# Designing a minibinder against the bacterial [ribosomal protein bS18]-alanine N-acetyltransferase

The surface to be covered on this acetyltransferase combines strands that offer backbone hydrogen bonds, loops rich in aromatic residues, and hydrophobic patches bordered by charges. A 66-residue minibinder spans it with a short strand, loops and three helices. All structures and binding effects here are predicted from computer models, not measured.

Target sequence: MIEILPFQSSDLEAVLDIEHQVYALPWSRASYEDLLVQDSIQMWAAKKNGRLVGYMLSQLGGDDAELHTIAVSPDMQGQGIGRMLMQHFFADAMKRRLNSLFLQVRLSNERALALYRSFGFEVVGLRKRYYSDNHEDAFVMRCSLTQD

Starting binder: QAYARPDPKNPEELKKSPLSSLKKEVEKFEKEFKKSGKSKEEYRKELFEQAEEAYAELRKSNKNYQ

Predicted starting complex, target first:
Amino acid sequence: MIEILPFQSSDLEAVLDIEHQVYALPWSRASYEDLLVQDSIQMWAAKKNGRLVGYMLSQLGGDDAELHTIAVSPDMQGQGIGRMLMQHFFADAMKRRLNSLFLQVRLSNERALALYRSFGFEVVGLRKRYYSDNHEDAFVMRCSLTQD
Amino acid sequence: QAYARPDPKNPEELKKSPLSSLKKEVEKFEKEFKKSGKSKEEYRKELFEQAEEAYAELRKSNKNYQ
């Protein structure tokens, strides 16, 4: 029922609709279009019966990647879609033989912090007054994919 | 509802060196951690507590949300 599929340009309107519902600082259409022309960007859609219900965007950098955004439509939250997107991110990262995955997250986003910890992310940095809306700090988190 | 993201105010930074600024912050963290003499778990706990206190103060002073 829920499928994780490569992003298609026809999905962008639905992505922007979700973006404006869930983010205090939504990215613009132009920002998405500028990112999506870069070879380092990977974007995936979660779809239920053809309807976009979630998405994620990550960026490759050398032997590592950063998760830049992951979101689920408000009416579809609590159904494990965020976890499915994360599982796909990890599967793709292992296929690419990446070393580490990175992300930035608000302290106040307790649900996201719990999700990321469940995948083995740990806090490895702090960016003070990072978010321009309320000057909240950002945690930098990392998950190592290499054994040792 | 949102999970992770850079600040959308400056998305152009994502085009140039997406991981370099994060890696600088990680290097700063590792340096400060080594100087502390604490376990990694203890250092992370203190960092988390400091950030939570700072956020609580910002929430009290943010009149635009009331």

Each design mutates the working design, meaning the best binder so far.

## Design 1: A2N

Binder A2, in the strand, rests against target Y23 and hydrogen-bonds through its backbone to target N109. In a word, the prediction for A2N is neutral.

Asparagine keeps that bond and shifts to target V22. A backbone bond needs no particular side chain, which may explain the tie. The mutation is dropped.

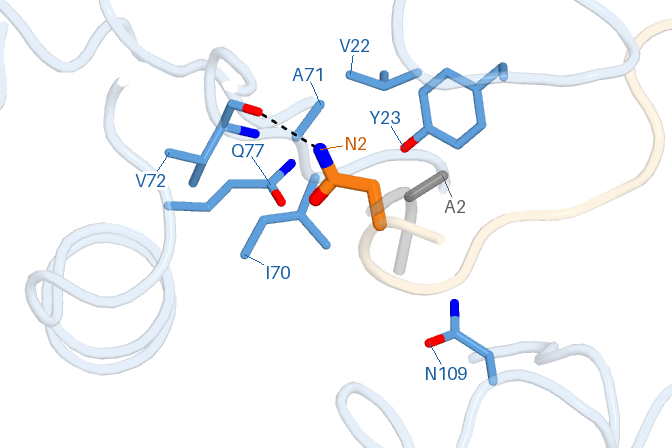
A2N near target V22, Y23 and N109, with the old side chain gray, the new one orange and target residues blue. Throughout, dashed lines are the polar contacts of just the one model drawn; the discussion ignores those that don't recur across predictions.

## Design 2: L47I and L58H

In the binder's third helix, L47 touches target L126, and L58 touches target H135. With both mutations, binding would probably be about the same.

The new residues only graze target F139 and N134, respectively, suggesting that the original leucine contacts contribute little. Neither mutation is kept.

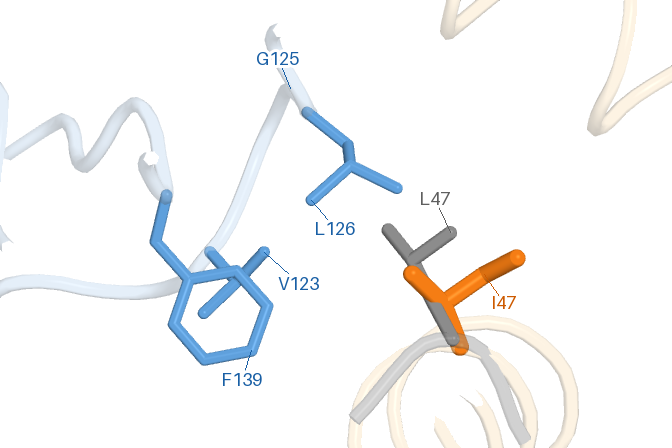
L47I beside target L126 and F139.

## Design 3: K15S, L19F and R44T

Binder K15 meets target Q38, L19 lies against target G61, D64 to E66 and F102, and R44 forms a salt bridge with target E122. Put simply, the mutant is predicted to stick much as before.

Serine retains its contact, phenylalanine loses target F102, and threonine touches only target V123. The salt bridge therefore seems dispensable in this combination. The working design stands.

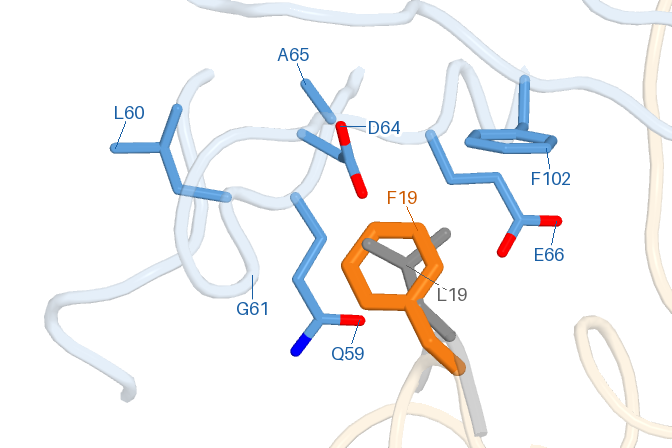
L19F beside target G61, D64, E66 and F102.

## Design 4: P11L

Binder P11, in the first helix, touches target S31. Relative to the working design, P11L strengthens the predicted interaction.

Leucine lies against target W27, and the binder's backbone gains hydrogen bonds to target W27 and V72. A larger hydrophobic side chain plausibly suits the indole ring, and removing proline may relax the helix. P11L is carried forward.

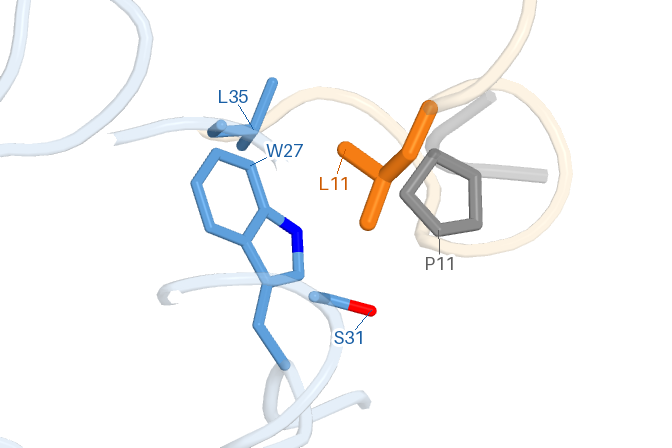
P11L among target W27, S31 and L35.

## Design 5: P6V, K23R and K45E

Binder loop residue P6 contacts target W27 and H68. In the helices, K23 pairs with target D64, while K45 has no lasting partner. This variant is predicted to be a stronger binder than the working design.

Valine supplies the backbone NH that proline lacks, and takes over from binder R5 in bonding to the backbone of target H68. Arginine keeps the salt bridge and adds a bond to the backbone of target G61, while E45 stays unengaged. The new bonds may explain the gain, though no mutation is isolated. All three are kept.

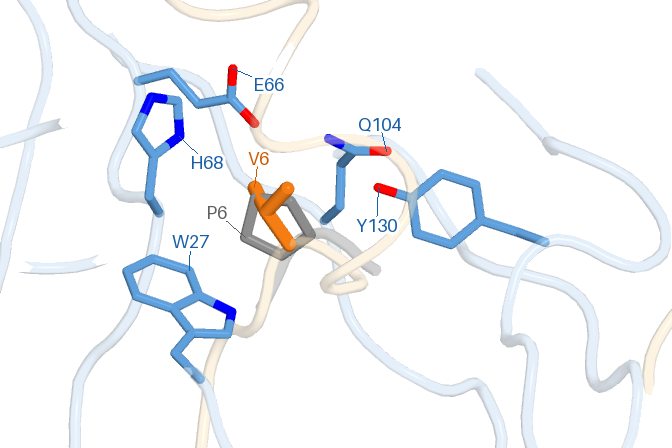
P6V beside target W27 and H68.

## Design 6: L14Q, L22F and F48W

Binder L14 touches target L35 and H68, L22 sits among target E66, F102, Q104 and V140, and F48 meets target F139. For this variant, we'd expect weaker binding than the working design's.

Glutamine exchanges leucine's contacts for a hydrogen bond to target E66. F22 finds no new partners, although W48 reaches several. Lost hydrophobic packing at binder position 14 or crowding at 22 could be responsible. All three are discarded.

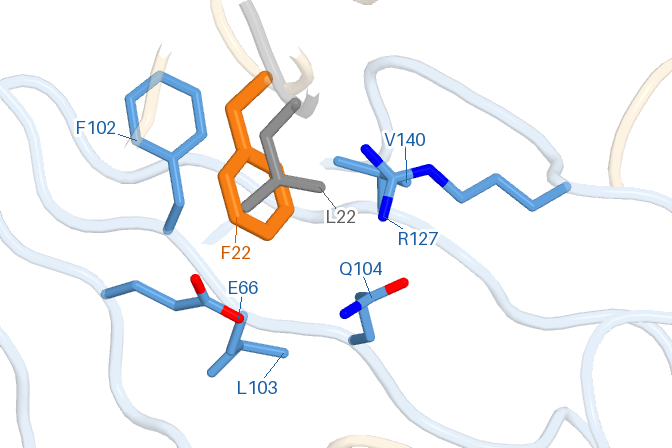
L22F among target E66, F102, Q104 and V140.

## Design 7: S21G, E25H and E52M

In the binder's second helix, S21 brushes target R127 and E25 rests against it. In the third, E52 touches target L107. Summed up briefly, the predicted result is far worse.

Glycine makes no lasting contact, histidine stays against target R127, and methionine skims target L107 and F139. These modest changes do not explain so large a loss, though glycine may destabilize the helix. None is retained.

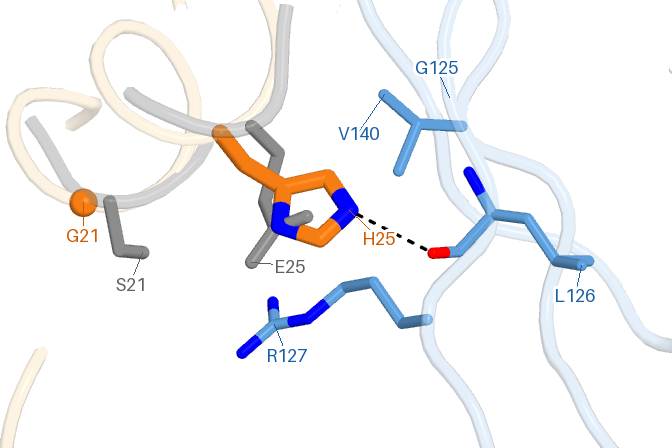
E25H and S21G near target R127 and V140.

## Design 8: D7Q and L19W

Binder loop residue D7 hydrogen-bonds to target Y130 and S132, while L19 covers the patch around target A65. With these mutations, predicted binding would be severely compromised.

The binder cannot be placed reliably, so its new contacts are unknown. Longer glutamine might disrupt the hydrogen bonds, or tryptophan might not fit. The pair is rejected.

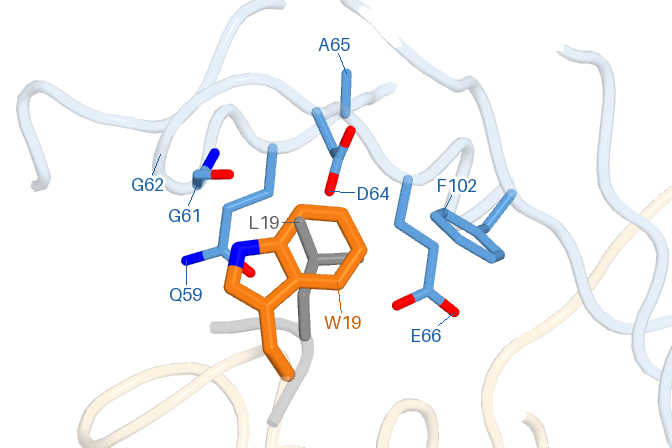
L19W near target G61, D64, A65 and F102.

## Design 9: N10H and V26A

Binder N10, in the first helix, hydrogen-bonds to target Y130, and V26, in the second, touches target F102 and V124. Simply put, the modelled binder sticks more tightly with these mutations.

Histidine lies against target Y130 without the hydrogen bond, and alanine retains only target V124. Losing contacts does not account for the gain, although ring-to-ring packing might contribute. Both mutations join the working design.

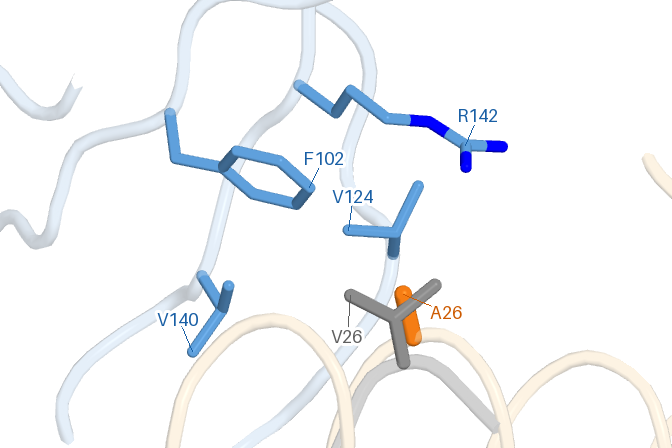
V26A near target F102 and V124.

## Design 10: Y3F and R23W

Binder Y3 pairs with the backbone of target I70 and touches neighbors including target V72, A112 and L115. Binder R23 bonds to target G61 and D64. Compared with the working design, the computed interaction is far weaker.

Phenylalanine preserves most of tyrosine's contacts. Tryptophan hydrogen-bonds to target D64 and reaches target F102 and R142, but loses the salt bridge and the G61 bond. Its bulk may fit poorly, though the two effects cannot be separated. Both mutations are dropped.

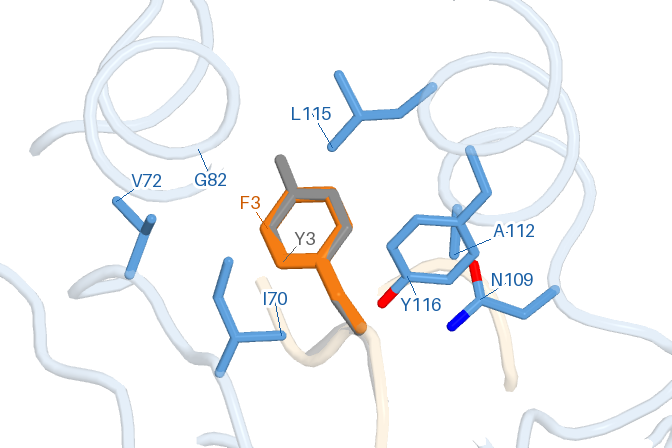
Y3F among target I70, V72, A112 and L115.

## Design 11: L22V

Binder L22 projects from the second helix toward target E66, F102, Q104 and V140. The L22V variant is predicted to bind more strongly than the working design.

Valine keeps the same partners with less bulk, perhaps letting the helix settle better. That reading also fits the loss in the design containing L22F. L22V is adopted.

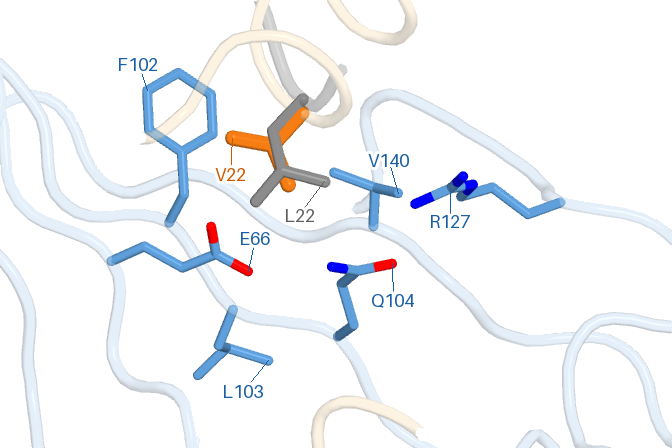
L22V among target E66, F102, Q104 and V140.

## Design 12: A2N and L47F

Binder A2 now touches target V22, Y23 and N109, while L47 only grazes target V123, L126 and F139. Here we'd expect much weaker binding than the working design's.

Phenylalanine settles against target L126, but asparagine loses target V22, and the binder's strand loses backbone bonds to target I70 and V72. Loosened strand pairing is a plausible cause. Since A2N was neutral earlier, the effect may depend on context. The working design is unchanged.

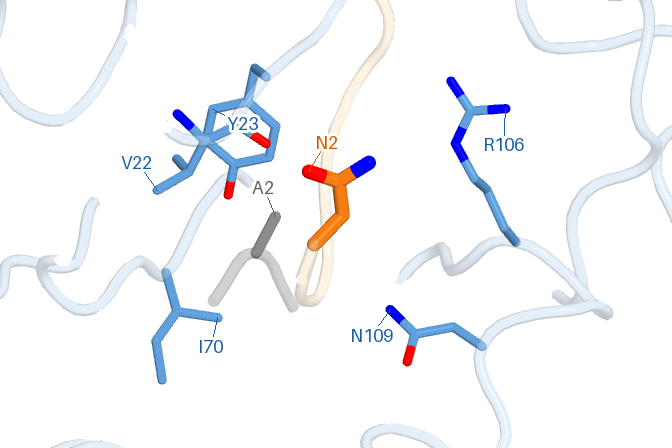
A2N near target V22, Y23, I70 and N109.

## Design 13: L47F, F48V and E52L

Along the binder's third helix, L47 makes only glancing contacts, F48 touches target F139, and E52 touches target L107. The one-word prediction for this trio is better.

F47 covers target V123, G125 and L126, V48 meets target V123 and F139, and L52 spans target L107 and F139. A redistributed, more hydrophobic helix face probably suits this nonpolar patch. The credit belongs to the set, which is carried forward.

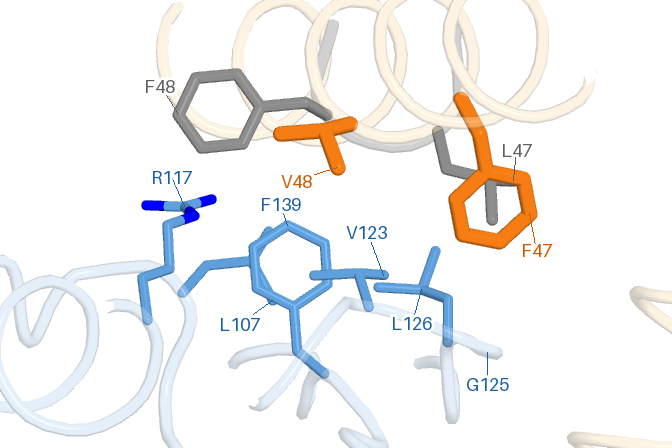
F48V and L47F beside target V123, L126 and F139.

## Design 14: Y3G and L14I

Binder Y3 lies against target I70, G82, A112 and L115, and L14 against target L35 and H68. With both mutations, binding would probably improve.

Glycine gives up the ring's packing but keeps the backbone bond to target I70, and isoleucine preserves leucine's contacts. Binder A4 and R5 gain packing against target L103 and Y131, respectively, and binder E13 forms a salt bridge with target R127. Removing the ring may help the strand seat itself, although I14 could also contribute. Both are kept.

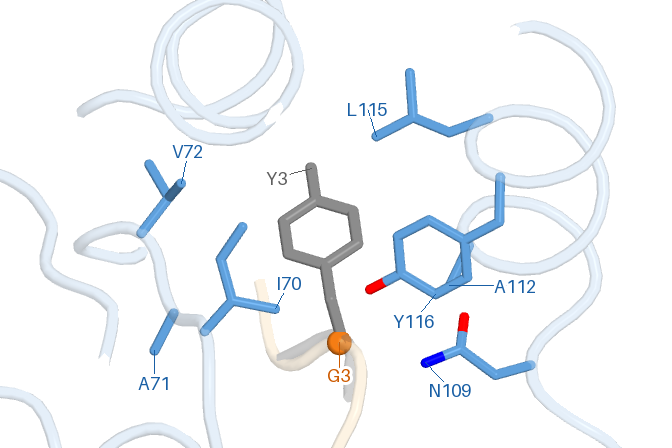
Y3G near target I70, A112 and L115.

## Design 15: A2N, K9A and R23Y

Binder A2 touches target V22 and Y23, K9 bonds to the backbone of target Y130, and R23 engages target G61 and D64. In plain terms, the mutant is expected to stick about as tightly as before.

Asparagine adds a hydrogen bond to target V72 as binder Q1 loses its own, and alanine gives up lysine's bond. Tyrosine lacks the salt bridge but hydrogen-bonds to both target G61 and D64. Gains and losses may cancel, and the working design stays.

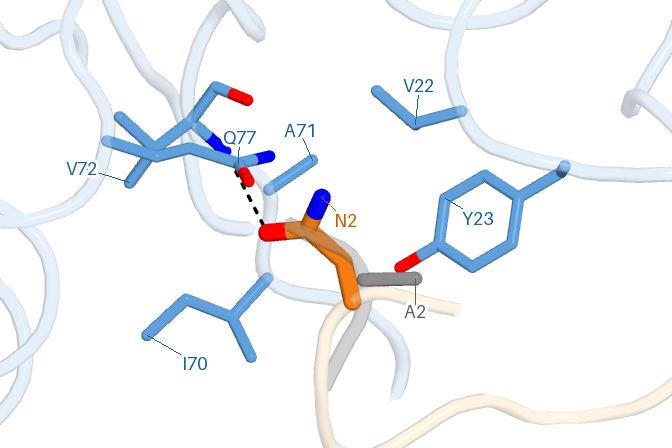
A2N near target V22, Y23, A71 and V72.

## Design 16: R5A, V6Y and K9V

Binder R5 forms a salt bridge with target E19, hydrogen-bonds to target L25 and T69, and lies among target Y23, W27 and Y131. V6 and K9 bond to the backbones of target H68 and Y130, respectively. Relative to the working design, the predicted interaction is far weaker.

The binder adopts a different pose, with A5 at target L126, Y6 at target G125 and V9 unengaged. Losing the arginine's network is a likely cause, though bulky Y6 may also displace the loop. All three mutations are rejected.

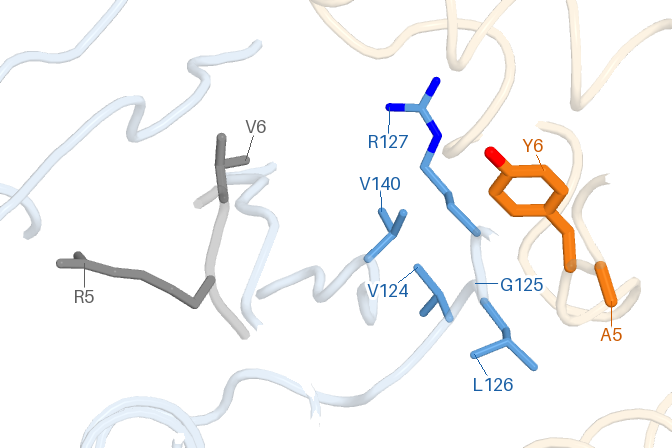
R5A and V6Y near target G125 and L126, with the old binder laid onto the new pose.

## The resulting binder

Design 14 is the overall best, with a confidently modelled interface and far better predicted binding than the start. It carries Y3G, P6V, N10H, P11L, L14I, L22V, K23R, V26A, K45E, L47F, F48V and E52L.

Final binder: QAGARVDPKHLEEIKKSPLSSVRKEAEKFEKEFKKSGKSKEEYREEFVEQALEAYAELRKSNKNYQ

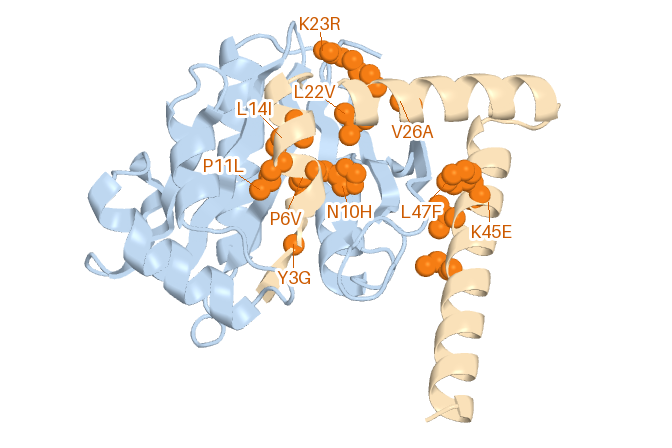
The final complex, with the target pale blue, the binder pale orange and side chains that differ from the start as orange spheres.

## What this target wants from a binder

The predictions favor an N-terminal segment whose backbone pairs with target H68, I70 and V72, with small residues at binder positions 2 to 4 and valine at 6. Binder R5 and D7 appear to be polar anchors, although neither was mutated alone.

In the binder's helices, the clearest preferences are leucine at 11, against target W27, and compact valine at 22. The favored combinations also have an aliphatic residue at 14, a side chain at 23 that can bond to both target G61 and D64, and hydrophobic residues at 47, 48 and 52 over the patch around target F139.

The cautions come from combined mutations and are less certain. The predictions argue against tryptophan at binder positions 19 or 23, extra bulk at 22, a polar residue at 14, glycine at 21, and changes that loosen the strand pairing or strip the loop of its anchors.